# Substitutions in an antibody Fv directed at a bacterial aminopeptidase

The target was an aminopeptidase from Gammaproteobacteria, possibly a single domain of it: MGVSQPAKFGEDWSDERVRGYLDRQPPAGDNADFHVLYTAYKHMRADDFARFLGYFLEAGRDIEARNADGQRLRDVIASHPQSAAFVQLLDDTAA

The starting Fv, numbered sequentially along each chain, was: VH: QVQLQQSGPELVKPGVSVKISCKASGYTFTDDYMYWVKQRPGQGLEWIGWIRPATGDTKYNEKFKGKATLTADTSSSTASMQLSSLTSEDSAVYFCARAYFAYLDYWGQGTSVTVSS VL: DIVLTQSPASLAVSLGQRATISCRASESVSFIPFTFMNWYQQKPGQPPKLLIYRASDLQSGIPARFSGSGSRTDFTLTINPVEADDVATYYCQQYRKMPYTFGSGTKLEIK

Co-folded model of the target and the binder:
């Protein structure tokens, strides 16, 4: 387990810390991958979100995850004020 | 030590369904995703999908939607895959594999499914 | 879907020599600074075994004679020196985009 840790890019991140971020419990009925994306969006600056998306992909998570209303994160935040950088990051990650 | 023990070989007729089980031990079953992979004789490997046992969330390769159904029973630490409406194209060896991140670091021994007319 | 094309399809190498296996992706499997390419070994009658992750990182317990390199679309697995235990089929695998896909495989034999 320990020797499978990522290379030391961004020494602030350990496998345990990244997994802990990615395993936050969703509200009942919500998709876990959507919840994690939305939680990161709410709490991170765009630069931090870009790095988080790399770890999200590395963990095999679903960038196209949908909430109970059938919306992806991209769909939910498209009309939010100040979301343009995050929308671009989501579009670049999906591309 | 991590072990994934799959159910035994299946010899079945076309049109029926089969359920393959994968019992996990040596780690916390709900910590990691479980992947399923198909291998036809003399051919490569195909990702079927994954399940998150902690939540029951699934993601499927579109090619296998309607064919495969993934479930997990946390009380028995067992992931299962049901294959429906079997045809000769479904004859293969099927693996479960634990993902630490998207690295498939431990694999089950494989379950052979043979569909014969 | 990202198609992974391996070459050669089969390879015969003398003991002690170098084996080189290529994997080319139909589109980039990078998200800088991340690269989402793994290599697996499958010996006859056994499940696949993880050798390399992140294109170049050696999995725990894998001998250092295995190495991986490459970025974006072009990747190489190198075995040097080749030993008898290396008779197997080798697969590259991308996890940049779902559906995750595997290469067509390269069968290594000892000549």
């Amino acid at each position: 387990m320990g020797v499978s840790q990522p290379a030391k890019f961004g020494e602030d991140w350990s496998d345990e810390r990244v997994r802990g971020y990615l395993d936050r419990q969703p509200p009942a009925g919500d998709n876990a991958d959507f919840h994690v994306l939305y939680t990161a969006y709410k709490h991170m600056r765009a630069d931090d979100f870009a790095r988080f998306l790399g770890y999200f992909l590395e963990a095999g998570r679903d960038i196209e995850a949908r909430n109970a209303d059938g919306q992806r994160l991209r769909d939910v935040i498209a009309s939010h004020p100040q979301s343009a950088a995050f929308v671009q990051l989501l579009d670049d990650t999906a591309a | 030590q991590v072990q994934l023990q799959q159910s035994g070989p299946e010899l079945v007729k076309p049109g029926v369904s089969v359920k393959i089980s994968c019992k996990a031990s040596g780690y916390t079953f709900t910590d990691d995703y479980m992947y399923w992979v198909k291998q036809r004789p003399g051919q490569g490997l195909e990702w079927i999908g994954w399940i998150r046992p902690a939540t029951g969330d699934t993601k499927y390769n579109e090619k296998f939607k309607g064919k495969a159904t993934l479930t997990a029973d946390t009380s028995s630490s067992t992931a299962s895959m049901q294959l429906s409406s079997l045809t000769s194209e479904d004859s293969a060896v099927y693996f479960c594999a634990r993902a630490y991140f998207a690295y498939l670091d431990y694999w089950g021994q494989g379950t052979s499914v043979t569909v014969s007319s | 879907d990202i198609v992974l094309t391996q070459s050669p399809a089969s390879l015969a190498v003398s003991l002690g020599q170098r084996a080189t296996i290529s994997c080319r992706a139909s589109e980039s499997v990078s998200f800088i600074p991340f690269t989402f390419m793994n290599w697996y070994q499958q010996k006859p009658g056994q499940p696949p075994k993880l050798l390399i992750y992140r294109a170049s990182d050696l999995q725990s317990g894998i001998p250092a004679r295995f190495s991986g390199s490459g970025s974006r679309t072009d990747f190489t697995l190198t075995i040097n020196p080749v030993e008898a235990d290396d008779v197997a089929t080798y697969y590259c695998q991308q996890y940049r985009k779902m559906p995750y896909t595997f290469g067509s495989g390269t069968k290594l034999e000892i000549k």

All structures and effects described here are predictions from a structural model, unverified by experiment.

Round 1. VH phenylalanine 101 to tyrosine, VL phenylalanine 34 to proline and VL tyrosine 53 to histidine: a far worse predicted binder than the starting design. VH Phe101 in CDR-H3 had rested against target Arg19, Glu58 and Ala59, and VL Phe34 in CDR-L1 against target Gly54 and Tyr55, while framework VL Tyr53 made no lasting contact. The variant could not be placed reliably. Proline may have distorted its loop, but its effect was not isolated.

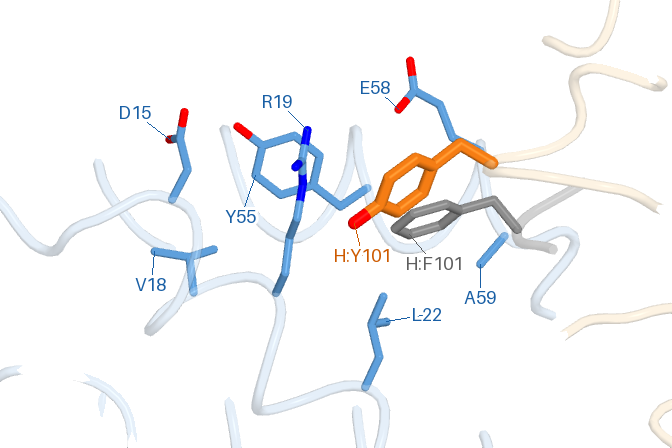
VH phenylalanine 101 to tyrosine near target Arg19, Glu58 and Ala59, with the old side chain gray, the new one orange and target residues blue. These views use one predicted model apiece and draw its polar contacts as dashes; a bond that most other predictions lack is treated as absent in the text.

Round 2. With VH aspartate 57 to leucine and VL tyrosine 95 to tryptophan, predicted affinity fell sharply, and no dependable complex emerged. VH Asp57 in CDR-H2 had touched target Asn31 and hydrogen-bonded to the Ala32 backbone, which a leucine side chain cannot do. VL Tyr95 in CDR-L3 had lain against target Glu58, where tryptophan may have been too bulky.

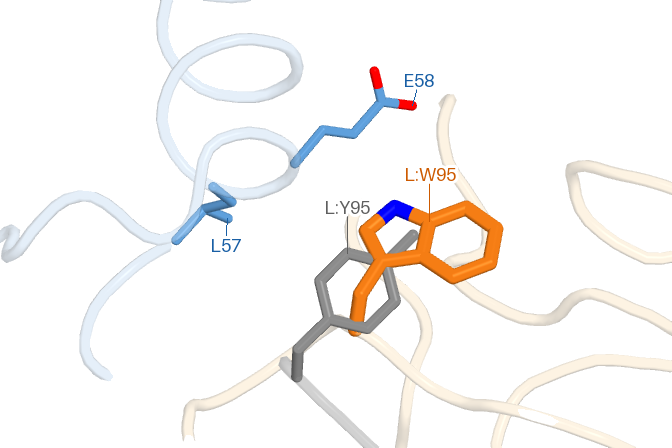
VL tyrosine 95 to tryptophan beside target Leu57 and Glu58.

Round 3. VH tyrosine 100 to glycine and VL isoleucine 32 to leucine seemed not to matter for predicted binding. Neither loop position held steady contact with the target before or after, which probably explains the tolerance. The starting design remained the current lead.

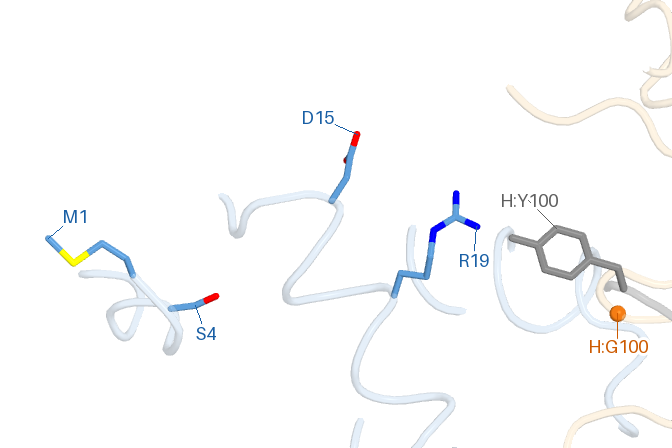
VH tyrosine 100 to glycine, shown with target Asp15 and Arg19.

Round 4. VL phenylalanine 36 to leucine and VL arginine 96 to leucine: a much worse binder in the model, with no trustworthy placement. VL Phe36 in CDR-L1 had covered target Leu57 and Glu58. VL Arg96 in CDR-L3 had lain along target Leu57 and hydrogen-bonded to the Thr93 backbone. Leucine lacks arginine's reach and donor groups, a plausible cause of the decline.

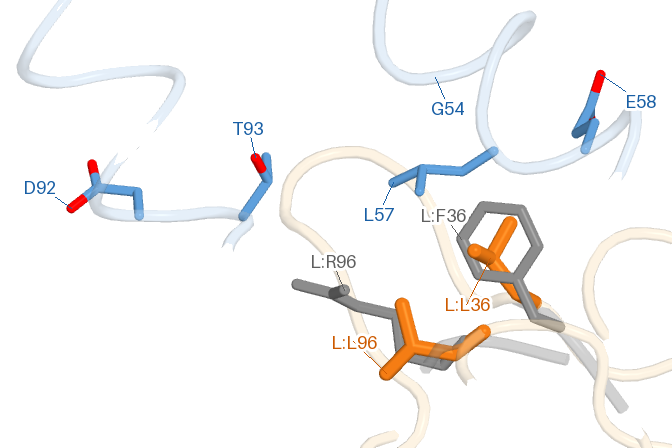
VL phenylalanine 36 to leucine and arginine 96 to leucine near target Leu57, Glu58 and Thr93.

Round 5. As a result of VH tyrosine 33 to asparagine and VH phenylalanine 101 to glycine, predicted affinity was gained, and this variant became the current lead. VH Tyr33 in CDR-H1 had hydrogen-bonded to target Asp33 and Arg61; asparagine made no stable contact. VH Gly101 only grazed target Glu58, Ala59 and Gly60. VH Trp50 also lost its hydrogen bond to the target Gly60 backbone, and VH Tyr103 its packing against Glu58. However, VH Arg52 formed a salt bridge with target Asp33. Removing bulk may have let this charge pair form, though neither substitution could be credited alone.

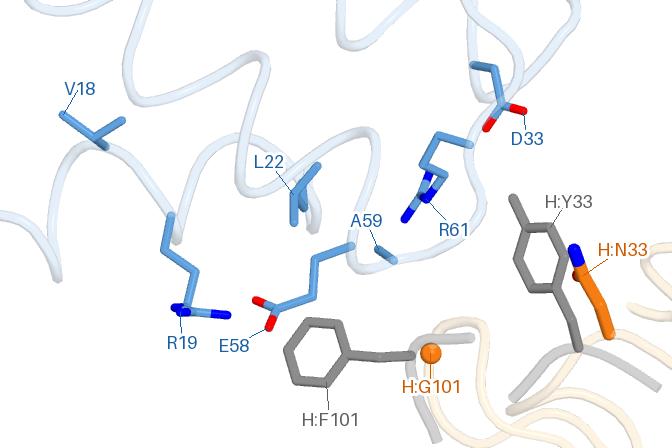
VH tyrosine 33 to asparagine and phenylalanine 101 to glycine near target Asp33, Glu58, Ala59 and Arg61.

Round 6. VH alanine 102 to methionine and VL tyrosine 100 to lysine seemed to hurt predicted binding severely, leaving the complex uncertain. VH Ala102 had shared a backbone hydrogen bond with target Glu58, a close approach that a longer side chain might obstruct. VL Tyr100 in CDR-L3 had bonded to the target Gly60 backbone, and flexible, charged lysine may have been a poor substitute.

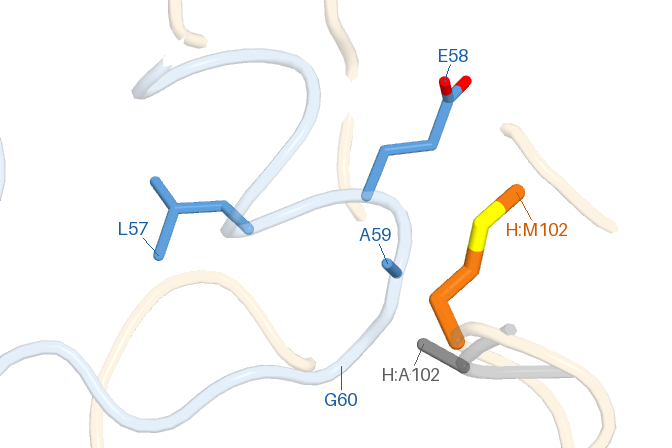
VH alanine 102 to methionine beside target Leu57 through Gly60.

Round 7. VH alanine 102 to valine and VL arginine 96 to histidine: a far poorer predicted binder, again without a credible arrangement. Branched valine may have crowded the approach to target Glu58. In the current lead, VL Arg96 bonded to the backbones of target Asp92 and Thr93, probably beyond the reach of histidine.

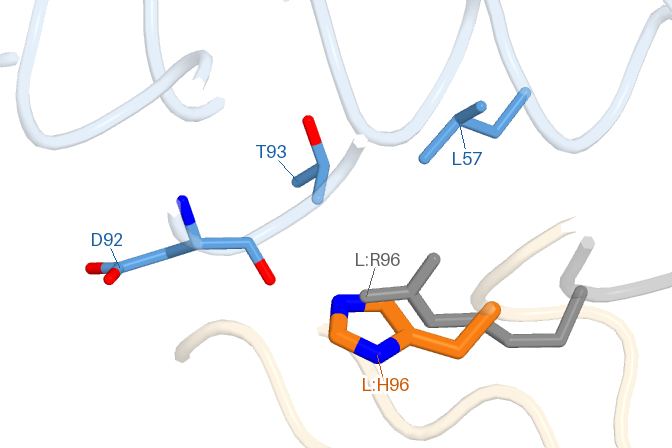
VL arginine 96 to histidine near target Leu57, Asp92 and Thr93.

Round 8. After VH tyrosine 103 to histidine and VL phenylalanine 36 to valine, much predicted affinity was lost, and the binding mode was unresolved. VH Tyr103 no longer touched the target consistently, so contacts said little about its role. Valine at VL 36 may have been too short to cover target Leu57.

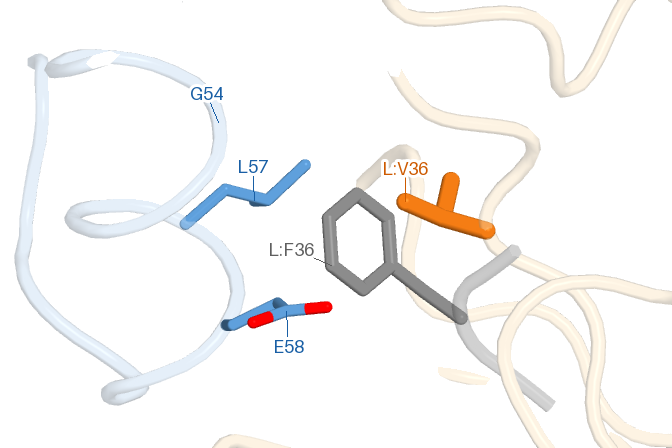
VL phenylalanine 36 to valine near target Gly54, Leu57 and Glu58.

Round 9. VH aspartate 57 to histidine, VH alanine 102 to methionine and VL phenylalanine 36 to glutamine appeared very damaging to predicted binding, and no reliable complex resulted. Together they replaced the carboxylate by target Ala32, added bulk by Glu58 and introduced a polar amide by the hydrophobic Leu57. Any of these could have been responsible.

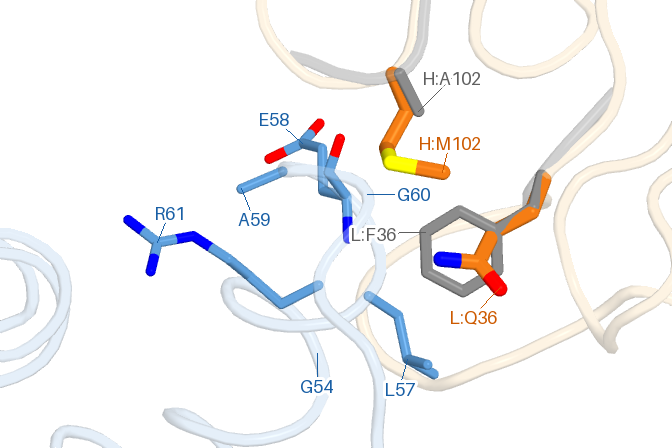
VH alanine 102 to methionine and VL phenylalanine 36 to glutamine, overlaid on the earlier design's pose near target Leu57, Glu58 and Gly60.

Round 10. VH arginine 52 to tyrosine, VL arginine 96 to tyrosine and VL methionine 98 to asparagine: a much weaker predicted binder that could not be positioned with confidence. VH Arg52 in CDR-H2 had touched target Ala32 and paired with Asp33, a salt bridge that neutral tyrosine cannot form. The variant also gave up the arginine that bonded to target Asp92 and Thr93 and the methionine that lay against Asp62.

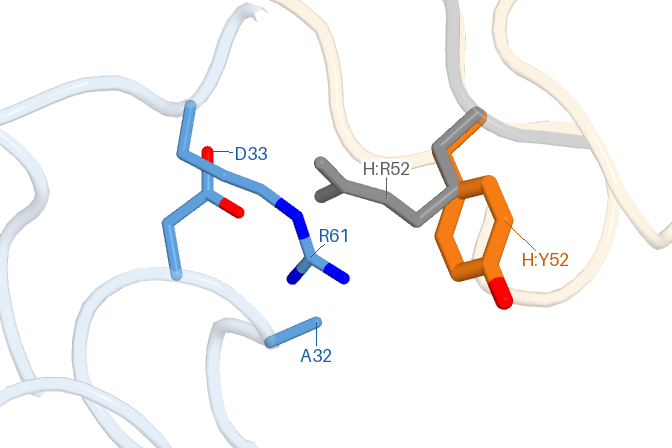
VH arginine 52 to tyrosine, overlaid on the earlier design's pose near target Ala32, Asp33 and Arg61.

Round 11. With VH arginine 52 to leucine, VL lysine 97 to glycine and VL tyrosine 100 to glycine, computed affinity dropped steeply, and no convincing complex was found. Leucine removed a positive charge near target Arg61, but also the partner for Asp33. The glycines removed side chains that had met target Ala95 and Gly60, and may have loosened CDR-L3.

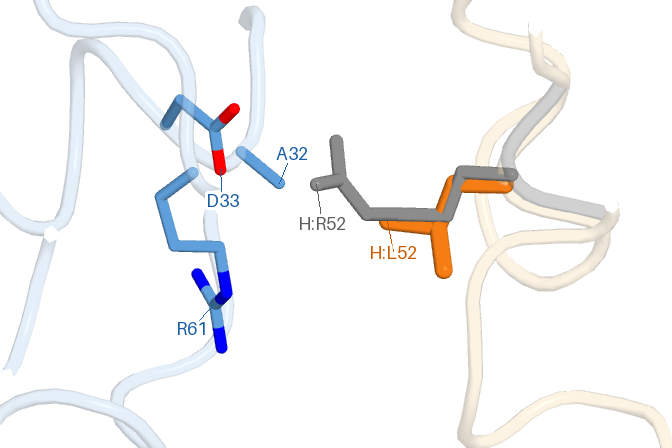
VH arginine 52 to leucine near target Ala32, Asp33 and Arg61.

Round 12. VL threonine 35 to isoleucine and VL arginine 54 to lysine seemed to help predicted binding, and both were carried into the current lead. VL 35 made no persistent target contact in either form. VL Arg54 in CDR-L2 had formed a salt bridge with target Glu58 while sitting near the like-charged Arg19. Lysine kept the bridge, packed against Glu58 and no longer showed that unfavorable approach. This was a plausible source of the gain, although isoleucine may have contributed indirectly.

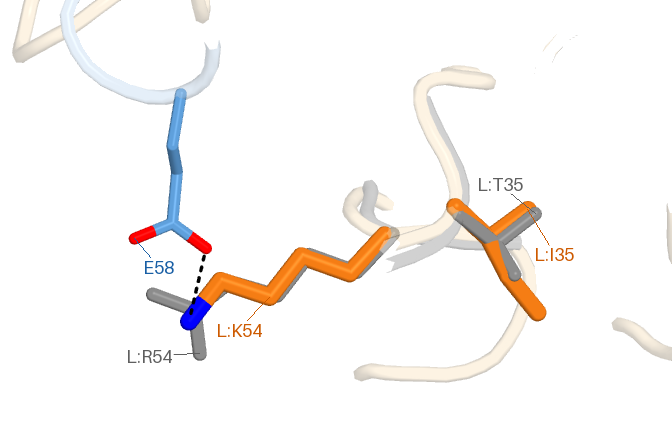
VL arginine 54 to lysine and threonine 35 to isoleucine, shown with target Glu58.

Round 13. VH aspartate 57 to asparagine and VL phenylalanine 36 to serine: a far worse binder by prediction, with its placement in doubt. Asparagine preserved the shape of the residue beside target Asn31 and Ala32 but removed its charge. Small, polar serine probably left target Leu57 poorly covered, so the result did not prove that the charge was needed.

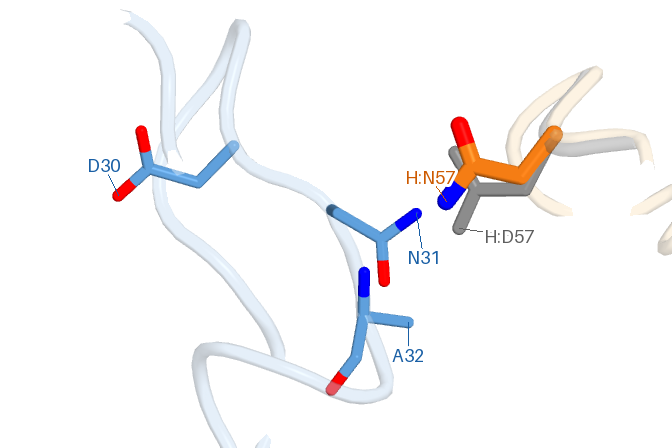
VH aspartate 57 to asparagine, overlaid on the earlier design's pose near target Asp30, Asn31 and Ala32.

Round 14. As a result of VH tyrosine 100 to glutamate, VL phenylalanine 36 to leucine and VL lysine 97 to arginine, predicted affinity rose, and all three entered the current lead. VH 100 still had no steady contact. VL Leu36 retained packing against target Leu57 but not Glu58, and VL Arg97 merely brushed target Ala94 and Ala95, where lysine had bonded to the Ala95 backbone. The hydrogen bonds from VH Ala102 to target Glu58 and from VL Arg96 to target Asp92 also disappeared, so the contacts did not explain the gain. The tolerance of VL Leu36 here pointed to the loss of VL Arg96 as the likelier problem in round 4, although the background differed.

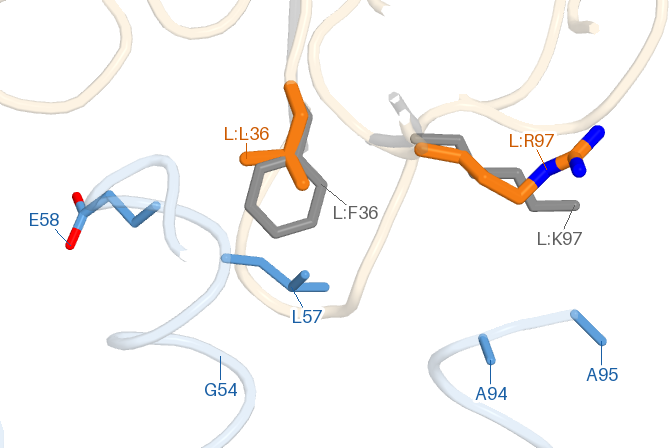
VL phenylalanine 36 to leucine and lysine 97 to arginine near target Leu57, Glu58, Ala94 and Ala95.

Round 15. VL serine 30 to threonine and VL methionine 98 to lysine seemed to hurt predicted binding, and neither was kept. VL 30 stayed clear of steady contact. VL Lys98 lay against target Asp62, as methionine had, and added a hydrogen bond to the Arg61 backbone. It formed no salt bridge, however, so the cost of shielding its charge from water may have gone unrepaid.

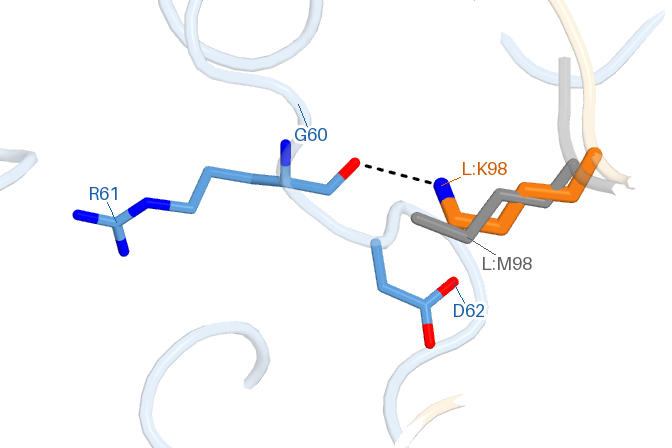
VL methionine 98 to lysine beside target Gly60, Arg61 and Asp62.

Round 16. VL phenylalanine 31 to methionine and VL arginine 96 to methionine: a much worse predicted binder. VL Phe31 had spanned target Leu53, Gly54, Leu57 and Thr93, whereas methionine reached only Leu53 and Thr93. VL Met96 touched target Thr93 but lost both the hydrogen bond and the contact with Leu57. VH Arg52 and Asp57 also lost packing against target Ala32 and Asn31. Gains elsewhere, including the restored VH Ala102 backbone bond, apparently could not offset the uncovering of target Leu57.

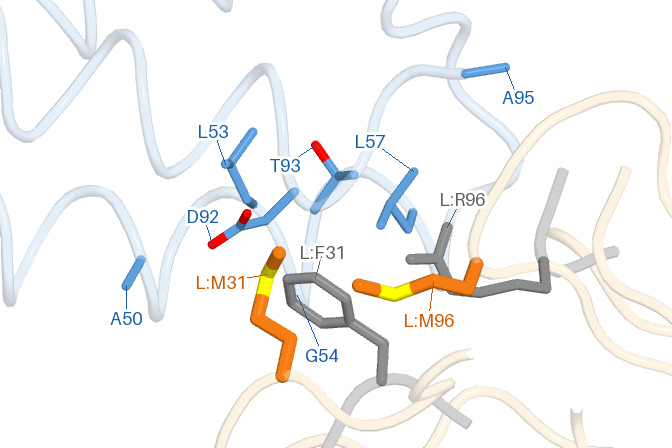
VL phenylalanine 31 to methionine and arginine 96 to methionine near target Leu53, Gly54, Leu57 and Thr93.

Round 17. Following VH threonine 55 to isoleucine and VL arginine 96 to histidine, predicted affinity declined greatly. VH Thr55 had skimmed target Pro26 and Ala32, and isoleucine skimmed only Ala32. VL His96 made only glancing contact with target Leu57, Asp92 and Thr93, without arginine's hydrogen bond. VL Phe31 and Arg97 picked up target Ala50 and Ala94, but VH Arg52 and Asp57 lost their hold on target Ala32 and Asn31, suggesting that the Fv had shifted.

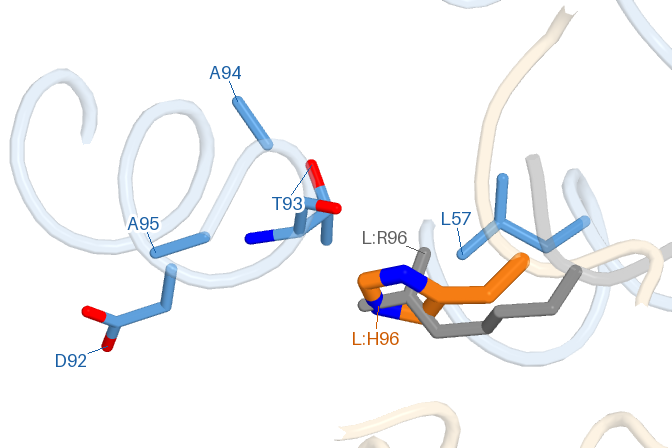
VL arginine 96 to histidine near target Leu57, Asp92 and Thr93.

The best design was that of round 14, which also carried the substitutions of rounds 5 and 12. It was predicted to bind far better than the starting Fv, with moderate confidence in the modelled interface.

Its sequence was: VH: QVQLQQSGPELVKPGVSVKISCKASGYTFTDDNMYWVKQRPGQGLEWIGWIRPATGDTKYNEKFKGKATLTADTSSSTASMQLSSLTSEDSAVYFCARAEGAYLDYWGQGTSVTVSS VL: DIVLTQSPASLAVSLGQRATISCRASESVSFIPFILMNWYQQKPGQPPKLLIYKASDLQSGIPARFSGSGSRTDFTLTINPVEADDVATYYCQQYRRMPYTFGSGTKLEIK

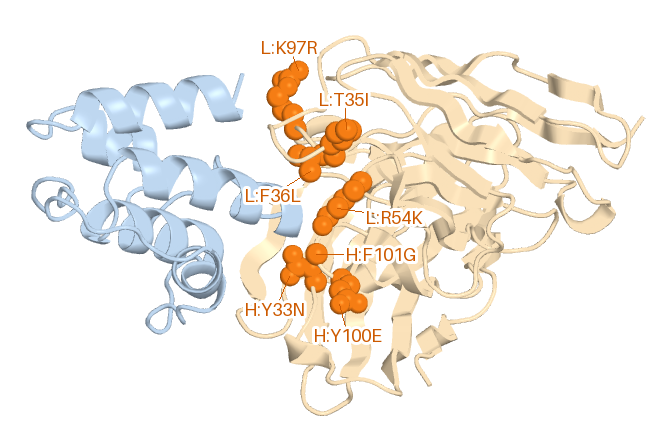
The final complex, with the target pale blue, the Fv pale orange and side chains differing from the start as orange spheres.

The predictions favored hydrophobic cover over the target helix from Leu53 to Glu58, supplied by VL Phe31, Phe34, Leu36 and Tyr95. At VL 36, phenylalanine or leucine served, while smaller or polar residues appeared only in much poorer variants. VL 96 favored arginine, long enough to lie on target Leu57 and bond to the Thr93 backbone; every variant replacing it fared far worse.

The target's acidic residues favored positive partners: VH Arg52 for Asp33, VL Lys54 for Glu58 and VH Lys59 for Asp62. VH Asp57 and VL Tyr100 supplied hydrogen bonds to the target backbone at Ala32 and Gly60. Small residues suited VH 33 and 101, at least together, and the predictions argued against enlarging VH Ala102 or exchanging VL Met98 for lysine. Because every round combined substitutions, these preferences remained inferences.